The target was a bacterial protein containing an immunity protein 40 domain, and the sequence used may represent only one domain of it.

Target sequence: MVRSTIAYLDLYQGNDMENIWSSKIDAILSVGHSLERIGVRNWALEREAALKALQQLSAIGVAILGGDVYVVQGENIEPNYDNWYCNREAEENEADFVARSVAKAQRYIVNYLTSANNVLFAIVPNT

The site lay across several strands and their neighboring loops. On the target, the strands contributed Leu65, Gly66, Gly67, Asp68, Tyr70, Asn83, Tyr85 and Val124, while the loops supplied Trp21, Asn42, Tyr81, Asp82, Asn87 and Arg88. The binder was a 65-residue minibinder with three helices.

Starting design: MKKEKWEELKESWKEYAESVFGDEEIVEEVLEDFDEQLEEEDENGNPVSTPFETFVQAFKERLEQ

Structure prediction before any mutation:
Amino acid sequence: MVRSTIAYLDLYQGNDMENIWSSKIDAILSVGHSLERIGVRNWALEREAALKALQQLSAIGVAILGGDVYVVQGENIEPNYDNWYCNREAEENEADFVARSVAKAQRYIVNYLTSANNVLFAIVPNT
Amino acid sequence: MKKEKWEELKESWKEYAESVFGDEEIVEEVLEDFDEQLEEEDENGNPVSTPFETFVQAFKERLEQ
Repeated sequence: MVRSTIAYLDLYQGNDMENIWSSKIDAILSVGHSLERIGVRNWALEREAALKALQQLSAIGVAILGGDVYVVQGENIEPNYDNWYCNREAEENEADFVARSVAKAQRYIVNYLTSANNVLFAIVPNT
Repeated sequence: MKKEKWEELKESWKEYAESVFGDEEIVEEVLEDFDEQLEEEDENGNPVSTPFETFVQAFKERLEQ
């Protein structure tokens, strides 16, 4: 199959210069496994890395909308469609929402049933 | 993803999106697009999967229009 030079240049330029979320959030989350191979603009983190990332996101005032669970099988990473989310409550200020949403994400990840060490968590920050 | 599983997720995500974003018409439009995606298959004949993040991003994009 023949590839055009223009298509190649567009992909190269676009992907290298764009943040997924923000420079600060990406720096925190990019320690995980990239999900771009399966069409998802995010990273999936192992349990302990995800808990650390949540503390870092909390420290910079970033609330957590929710997240997705992924399973690693060999070289493949696929969602298992387990998820959590945190609705903002009426009249809830930003600091309270950050704290509550981070705590909910932490509880979900800590308590996620796993008899295997092959699960990863993708965190969806509020931006 | 099996259609039964998607119907369970769709109801939960509709409730979330209506609570967070408050625009029922846009929420229904995004969900309809995702219903159409359920009928698509990848190169192996499997249904295309739809994680929570993808739903949130699709809704945010529609809201910005």

In helix 1 of the binder, Ser12 hydrogen-bonded to target Tyr85 and Tyr16 rested against Asn87. Binder Ser49, in a loop, lay against Tyr81. In helix 3, Phe52 covered target Leu65, Gly66, Asn83, Tyr85 and Val124, while Glu53 reached Trp21, Asn42 and Val124. Both made backbone hydrogen bonds with target Asp68. All structures and outcomes described here came from computation, and none was checked by experiment.

The first mutant, S49R with F52H, was predicted to bind more weakly than the starting design. It could not be placed on the target with confidence, so its contacts were unknown. Histidine is smaller and more polar than the phenylalanine it replaced, and plausibly suited the patch around target Leu65 and Val124 less well, although the long arginine beside Tyr81 may also have mattered.

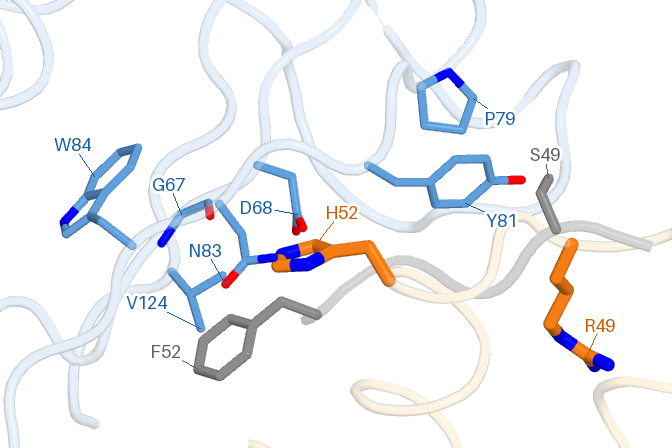
F52H and S49R overlaid on the earlier pose near target Asp68, Tyr81 and Val124, with old side chains gray, new ones orange and target residues blue. Throughout, dashed lines are the polar contacts of just the one model drawn; a bond that most other predictions lack is treated as absent in the text.

Combining W13Y, P51V, E53I and Q57D was predicted to impair binding. Again there was no reliable model of the complex. Of these binder residues, only Glu53 had been well engaged, and isoleucine could not reproduce its side-chain hydrogen bond to target Asn42. With several simultaneous changes, that was only one possible cause.

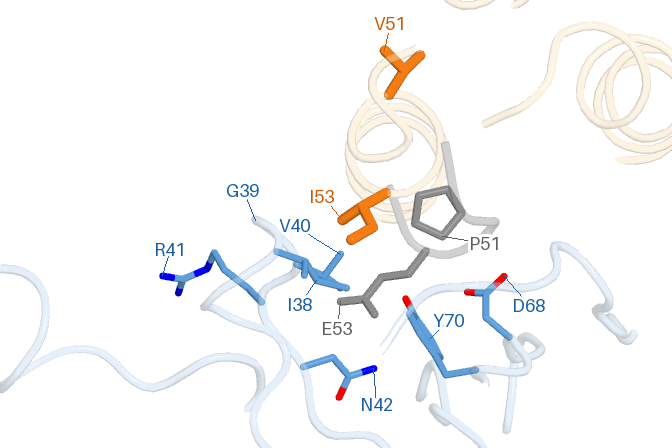
E53I and P51V overlaid on the earlier pose, near target Val40, Asn42, Asp68 and Tyr70.

With S49G, F52G and K60L, predicted binding was reduced. The binder found no convincing position. Glycine at 52 removed the entire ring that had spanned the target strands, and glycines also tend to loosen a helix or loop. Binder Lys60 had only grazed the target, so the missing ring seemed the likelier problem.

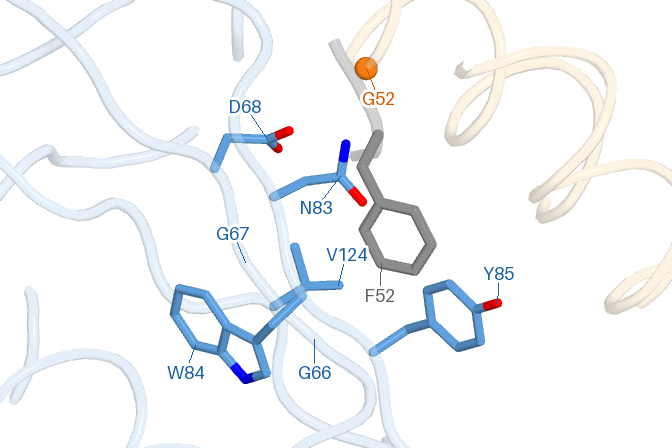
F52G overlaid on the earlier pose, with target Gly66, Asn83, Tyr85 and Val124.

The pair W13Y and K60Y was predicted to destabilize the complex. Binder Trp13 had only brushed target Asn83, and Lys60 had sat loosely near Leu65, Asn126 and Thr127. Those marginal contacts did not explain why the mutant lacked a dependable pose.

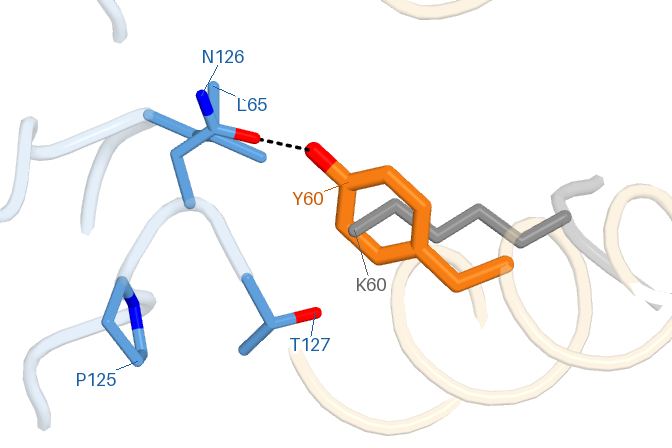
K60Y beside target Leu65, Pro125, Asn126 and Thr127.

For L9F, S49A and K60Q together, predicted binding was stronger, making this the best design so far. Binder Leu9 had hardly reached the target, whereas Phe9 packed against Tyr85. Ala49 kept the contact with Tyr81, and Gln60 stayed peripheral. Binder Glu53 traded its hydrogen bond to Asn42 for one to Tyr70, and Ser12 lost its bond to Tyr85. The added aromatic packing may have helped, but it was not tested alone.

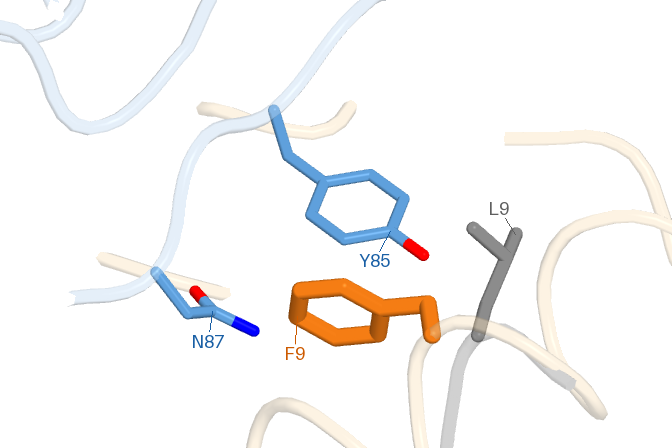
L9F near target Tyr85 and Asn87, with the old binder overlaid on the new pose.

Adding K2I and Y16F was predicted to boost binding, and both were kept. Binder Tyr16 had lain against target Asn87 and Arg88. Without the hydroxyl, the ring settled against Leu65, Tyr85, Cys86 and Asn87, a more hydrophobic setting that plausibly suited phenylalanine. Ile2 still packed against Tyr81, though the lysine's salt bridge with Asp82 was gone. Elsewhere on the binder, Trp13 gained a hydrogen bond to target Asn83, while Phe9 came away from Tyr85.

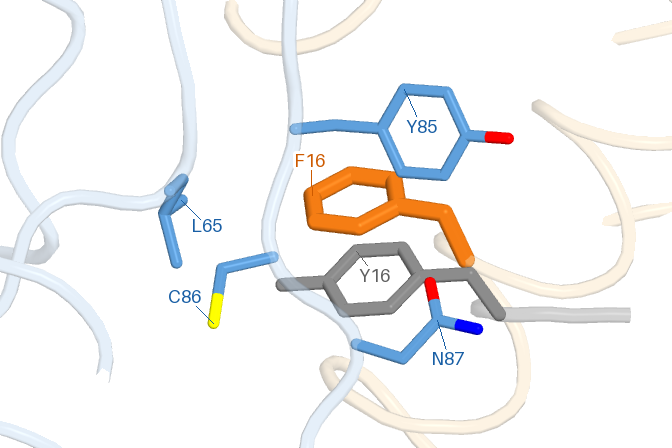
Y16F among target Leu65, Tyr85, Cys86 and Asn87, with the old binder overlaid on the new pose.

The mutant carrying S12Y, F16L and F52K had much weaker predicted binding than the best design so far. No trustworthy pose emerged. All the replaced residues had touched target Tyr85, so this surface faced a bulky ring in place of a small hydrogen-bonding serine, lost both phenylalanine rings, and met a charge where there had been hydrophobic packing. Any of these could have been costly.

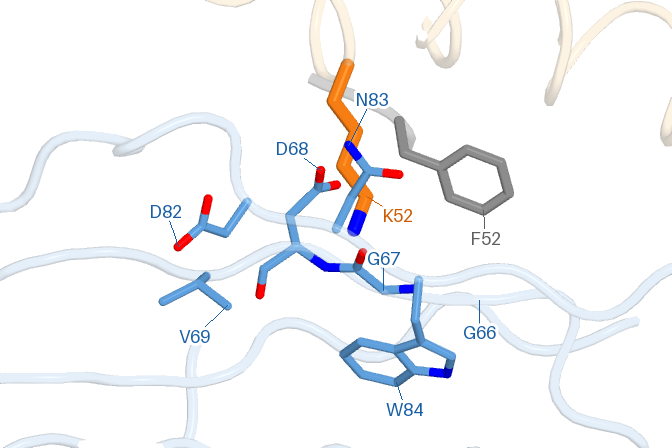
F52K overlaid on the earlier pose, near target Gly66, Gly67, Asp68 and Asn83.

S19T with E53R was predicted to diminish binding sharply. Binder Glu53 had been close to target Asp68, so a positive charge there looked attractive on paper, yet the complex could not be modelled with confidence. Arginine may have fitted poorly where glutamate had met Val40 and Tyr70. Alternatively, the branched threonine may have disturbed the fit that Ser19 had made with target Asn87 and the Arg88 backbone.

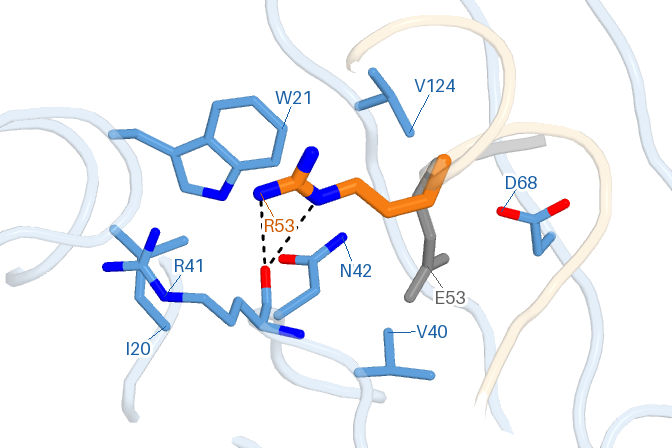
E53R near target Trp21, Val40, Arg41, Asn42 and Asp68.

Predicted binding was improved by F9Q, E40K and T50G, which were all carried forward. Binder Phe9 had by then been only skimming the target, and Gln9 made a hydrogen bond to Asn83, a natural pairing of two amides. Lys40, in helix 2, made no lasting contact. Gly50 remained marginal, but neighboring Pro51 now packed against target Asp68 and Tyr81 as Ala49 drew away from Tyr81, suggesting that the loop had resettled.

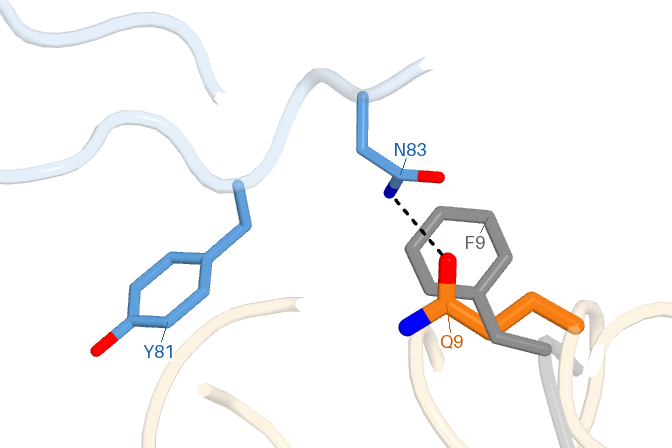
F9Q beside target Tyr81 and Asn83.

With A49V, E53G and Q60G, predicted binding was essentially unchanged, and the mutant was not kept. Binder Gly53 retained the backbone hydrogen bond to target Asp68 but lost the side-chain contacts with Val40, Asp68 and Tyr70. Gly60 gave up a hydrogen bond to Thr127, and Val49 stayed marginal. Relief of the repulsion between Glu53 and Asp68 may have offset the losses. In this background, at least, the glutamate side chain appeared dispensable.

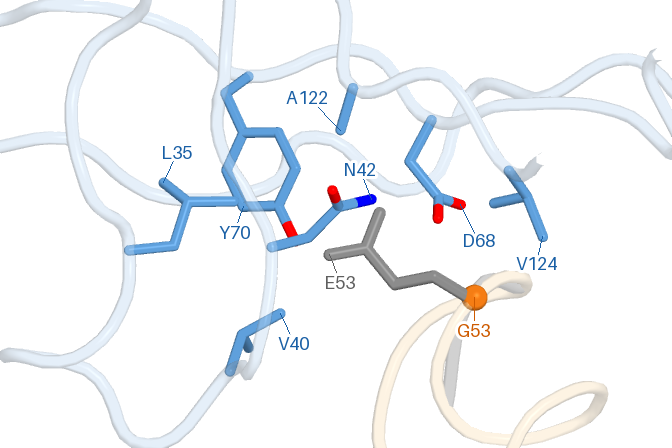
E53G near target Val40, Asn42, Asp68 and Tyr70.

W13L and P51L were together predicted to stabilize the complex, and became part of the best design so far. Binder Leu13 kept the packing on target Tyr85 while losing tryptophan's hydrogen bond to Asn83. Leu51 gave up proline's packing but made a backbone hydrogen bond with Asp68, plausibly because leucine has the amide hydrogen that proline lacks. Binder Gly50 gained a backbone bond to Tyr70, and Glu53 swung back to Trp21 and Asn42. Better backbone pairing may have outweighed the losses, which included a salt bridge from binder Lys5 to Asp82.

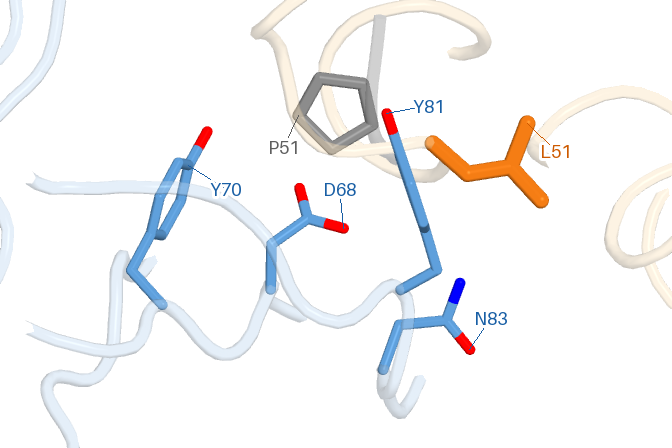
P51L beside target Asp68, Tyr70, Tyr81 and Asn83.

A49F with E53D gave weaker predicted binding. The large ring at binder position 49 found no firm packing and merely brushed the residues around target Tyr81. Asp53 kept the hydrogen bonds to Asn42 and Asp68 but no longer reached Trp21. It thus retained the unfavorable charge near Asp68 while giving up some packing, possibly a poor trade.

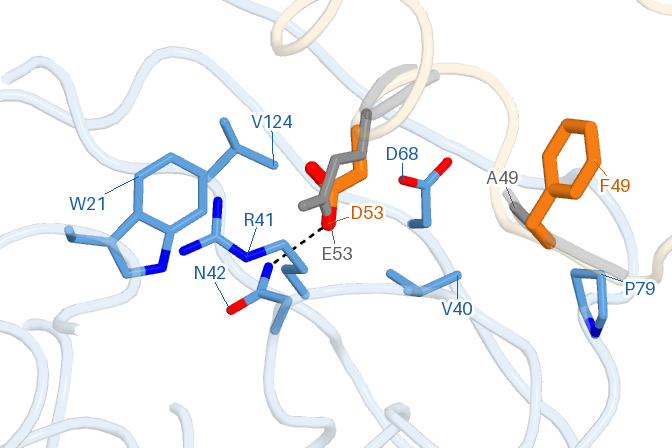
E53D and A49F near target Trp21, Asn42, Asp68 and Pro79.

Q9A combined with E53D was predicted to impair binding severely. Binder Asp53 again missed target Trp21, although it touched Val40. Ala9 could not make glutamine's hydrogen bond to Asn83, and Ser12 lost its bond to Tyr85. The larger drop than in the previous mutant suggested that these helix 1 bonds mattered, though aspartate was not tested alone.

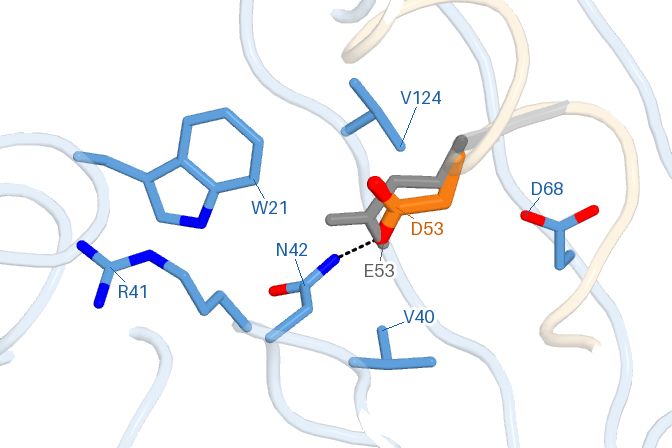
E53D with target Trp21, Val40, Asn42, Asp68 and Val124.

On introducing F16Y and E53G, predicted binding was greatly reduced. Binder Tyr16 kept target Leu65 and Tyr85 but lost Cys86 and Asn87, and nearby Leu13 and Ser19 slipped off Tyr85 and Arg88. Gly53 kept only its backbone bond, and new contacts from binder Leu51 and Gln57 did not compensate. The earlier tolerance of glycine pointed toward the restored hydroxyl, but Glu53 had since moved to Trp21 and Asn42 and might have become more valuable.

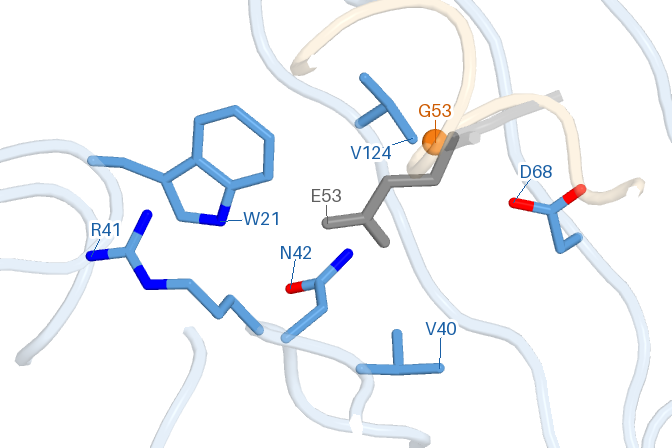
E53G near target Trp21, Asn42, Asp68 and Val124.

The set L38I, E43K, V48S and F55L was predicted to improve binding and was carried forward. Binder positions 38, 43 and 55 had no persistent target contact before or after, and Ser48 made looser contact than valine had with target Ile38. The one gain was the restored salt bridge between binder Lys5 and target Asp82. The contacts explained little, and the effect may have come through the binder's own packing or charge.

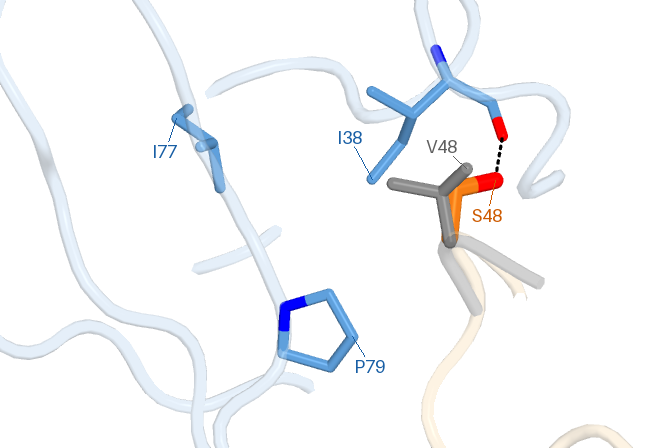
V48S near target Ile38, Ile77 and Pro79.

E15D, F16I and S48N were predicted to destabilize the complex substantially. Binder Ile16 touched target Tyr85 and Asn87, even making a backbone hydrogen bond to the latter, but lost Leu65 and Cys86. Leu13 and Ser19 also lost packing. Asp15 remained marginal, and Asn48 picked up target Ile38. A short, branched side chain apparently could not cover the same surface as the phenyl ring.

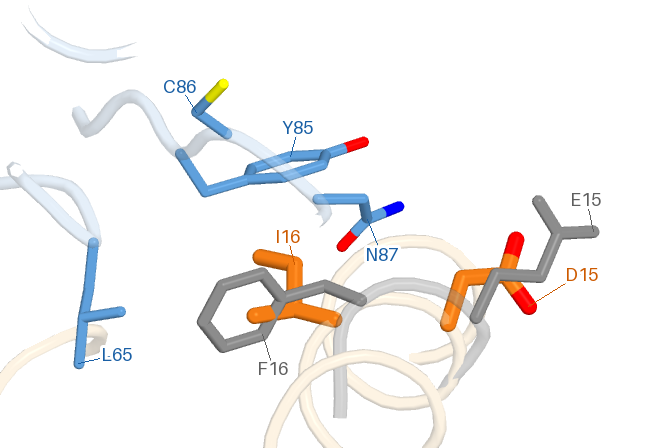
F16I and E15D with target Leu65, Tyr85, Cys86 and Asn87.

For S19N with T54L, predicted binding was far weaker. Binder Asn19 preserved serine's contacts with target Asn87 and Arg88, and position 54 stayed off the interface, so the local contacts offered no explanation. The losses appeared elsewhere, with binder Ser12, Phe16 and Glu53 losing their packing on Tyr85, Leu65 and Trp21, respectively. Either larger side chain might have shifted how the helices sat.

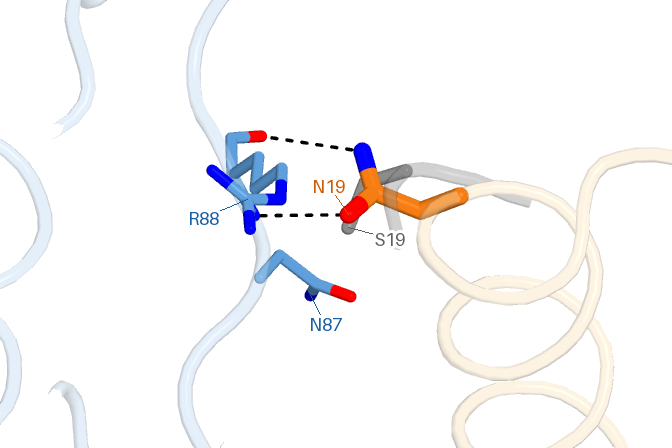
S19N beside target Asn87 and Arg88.

K5A, F16S, S19G and E53K together were predicted to diminish binding greatly. The mutant had no credible pose. It removed the binder side chains that had engaged target Asp82, the Leu65 and Tyr85 patch, and Arg88, and it reversed the charge near Asp68. So much changed that no single cause could be identified.

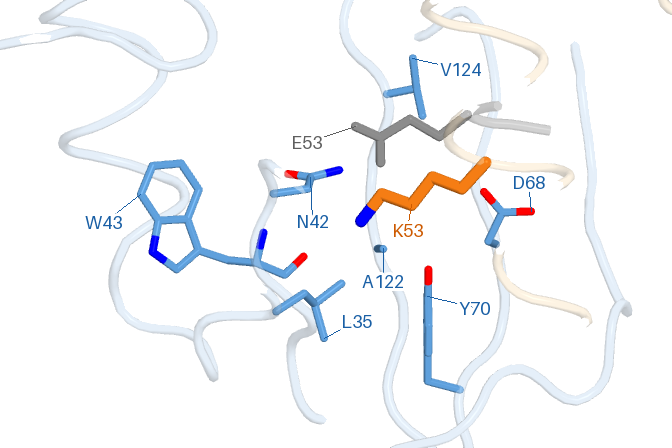
E53K overlaid on the earlier pose, near target Asn42, Asp68, Tyr70 and Val124.

The best design overall was the one completed by L38I, E43K, V48S and F55L. It also carried K2I, L9Q, W13L, Y16F, E40K, S49A, T50G, P51L and K60Q. Its interface was modelled with confidence, and its predicted binding was far stronger than that of the starting design.

Final design: MIKEKWEEQKESLKEFAESVFGDEEIVEEVLEDFDEQIEKEDKNGNPSAGLFETLVQAFQERLEQ

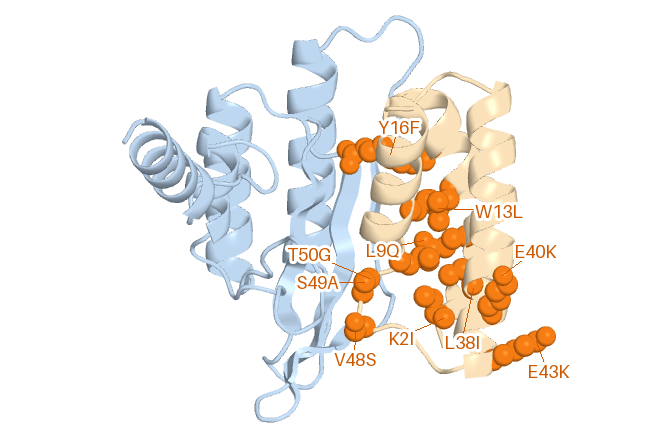
The whole final complex, with the target pale blue, the binder pale orange and side chains that differ from the start shown as orange spheres.

For this target, the predictions favored two phenylalanines on the binder, one at 52 over the target's glycine-bearing strand and Val124, and one at 16 against Leu65, Tyr85 and Cys86. Binder Leu13, Val20 and Val56 supplied hydrophobic packing around them. The predictions also favored backbone hydrogen bonds from the start of helix 3 and the preceding loop to target Asp68, Tyr70 and Tyr81, with glycine at 50 and leucine in place of proline at 51.

Along helix 1, the favored designs had small serines at 12 and 19 to bond with target Tyr85 and the Arg88 backbone, glutamine at 9 within reach of Asn83, and Ile2 and Lys5 against Tyr81, with the lysine paired to Asp82. At binder position 53 they kept glutamate, which reached Trp21 and Asn42 despite the nearby negative charge.

The changes to avoid, on these predictions, were replacing Phe52, putting anything tried other than phenylalanine at 16, replacing either serine, and using aspartate or a positive residue at 53. Because every mutant combined changes, these preferences rested on patterns across mutants and on the modelled contacts, and no single change was established as the cause.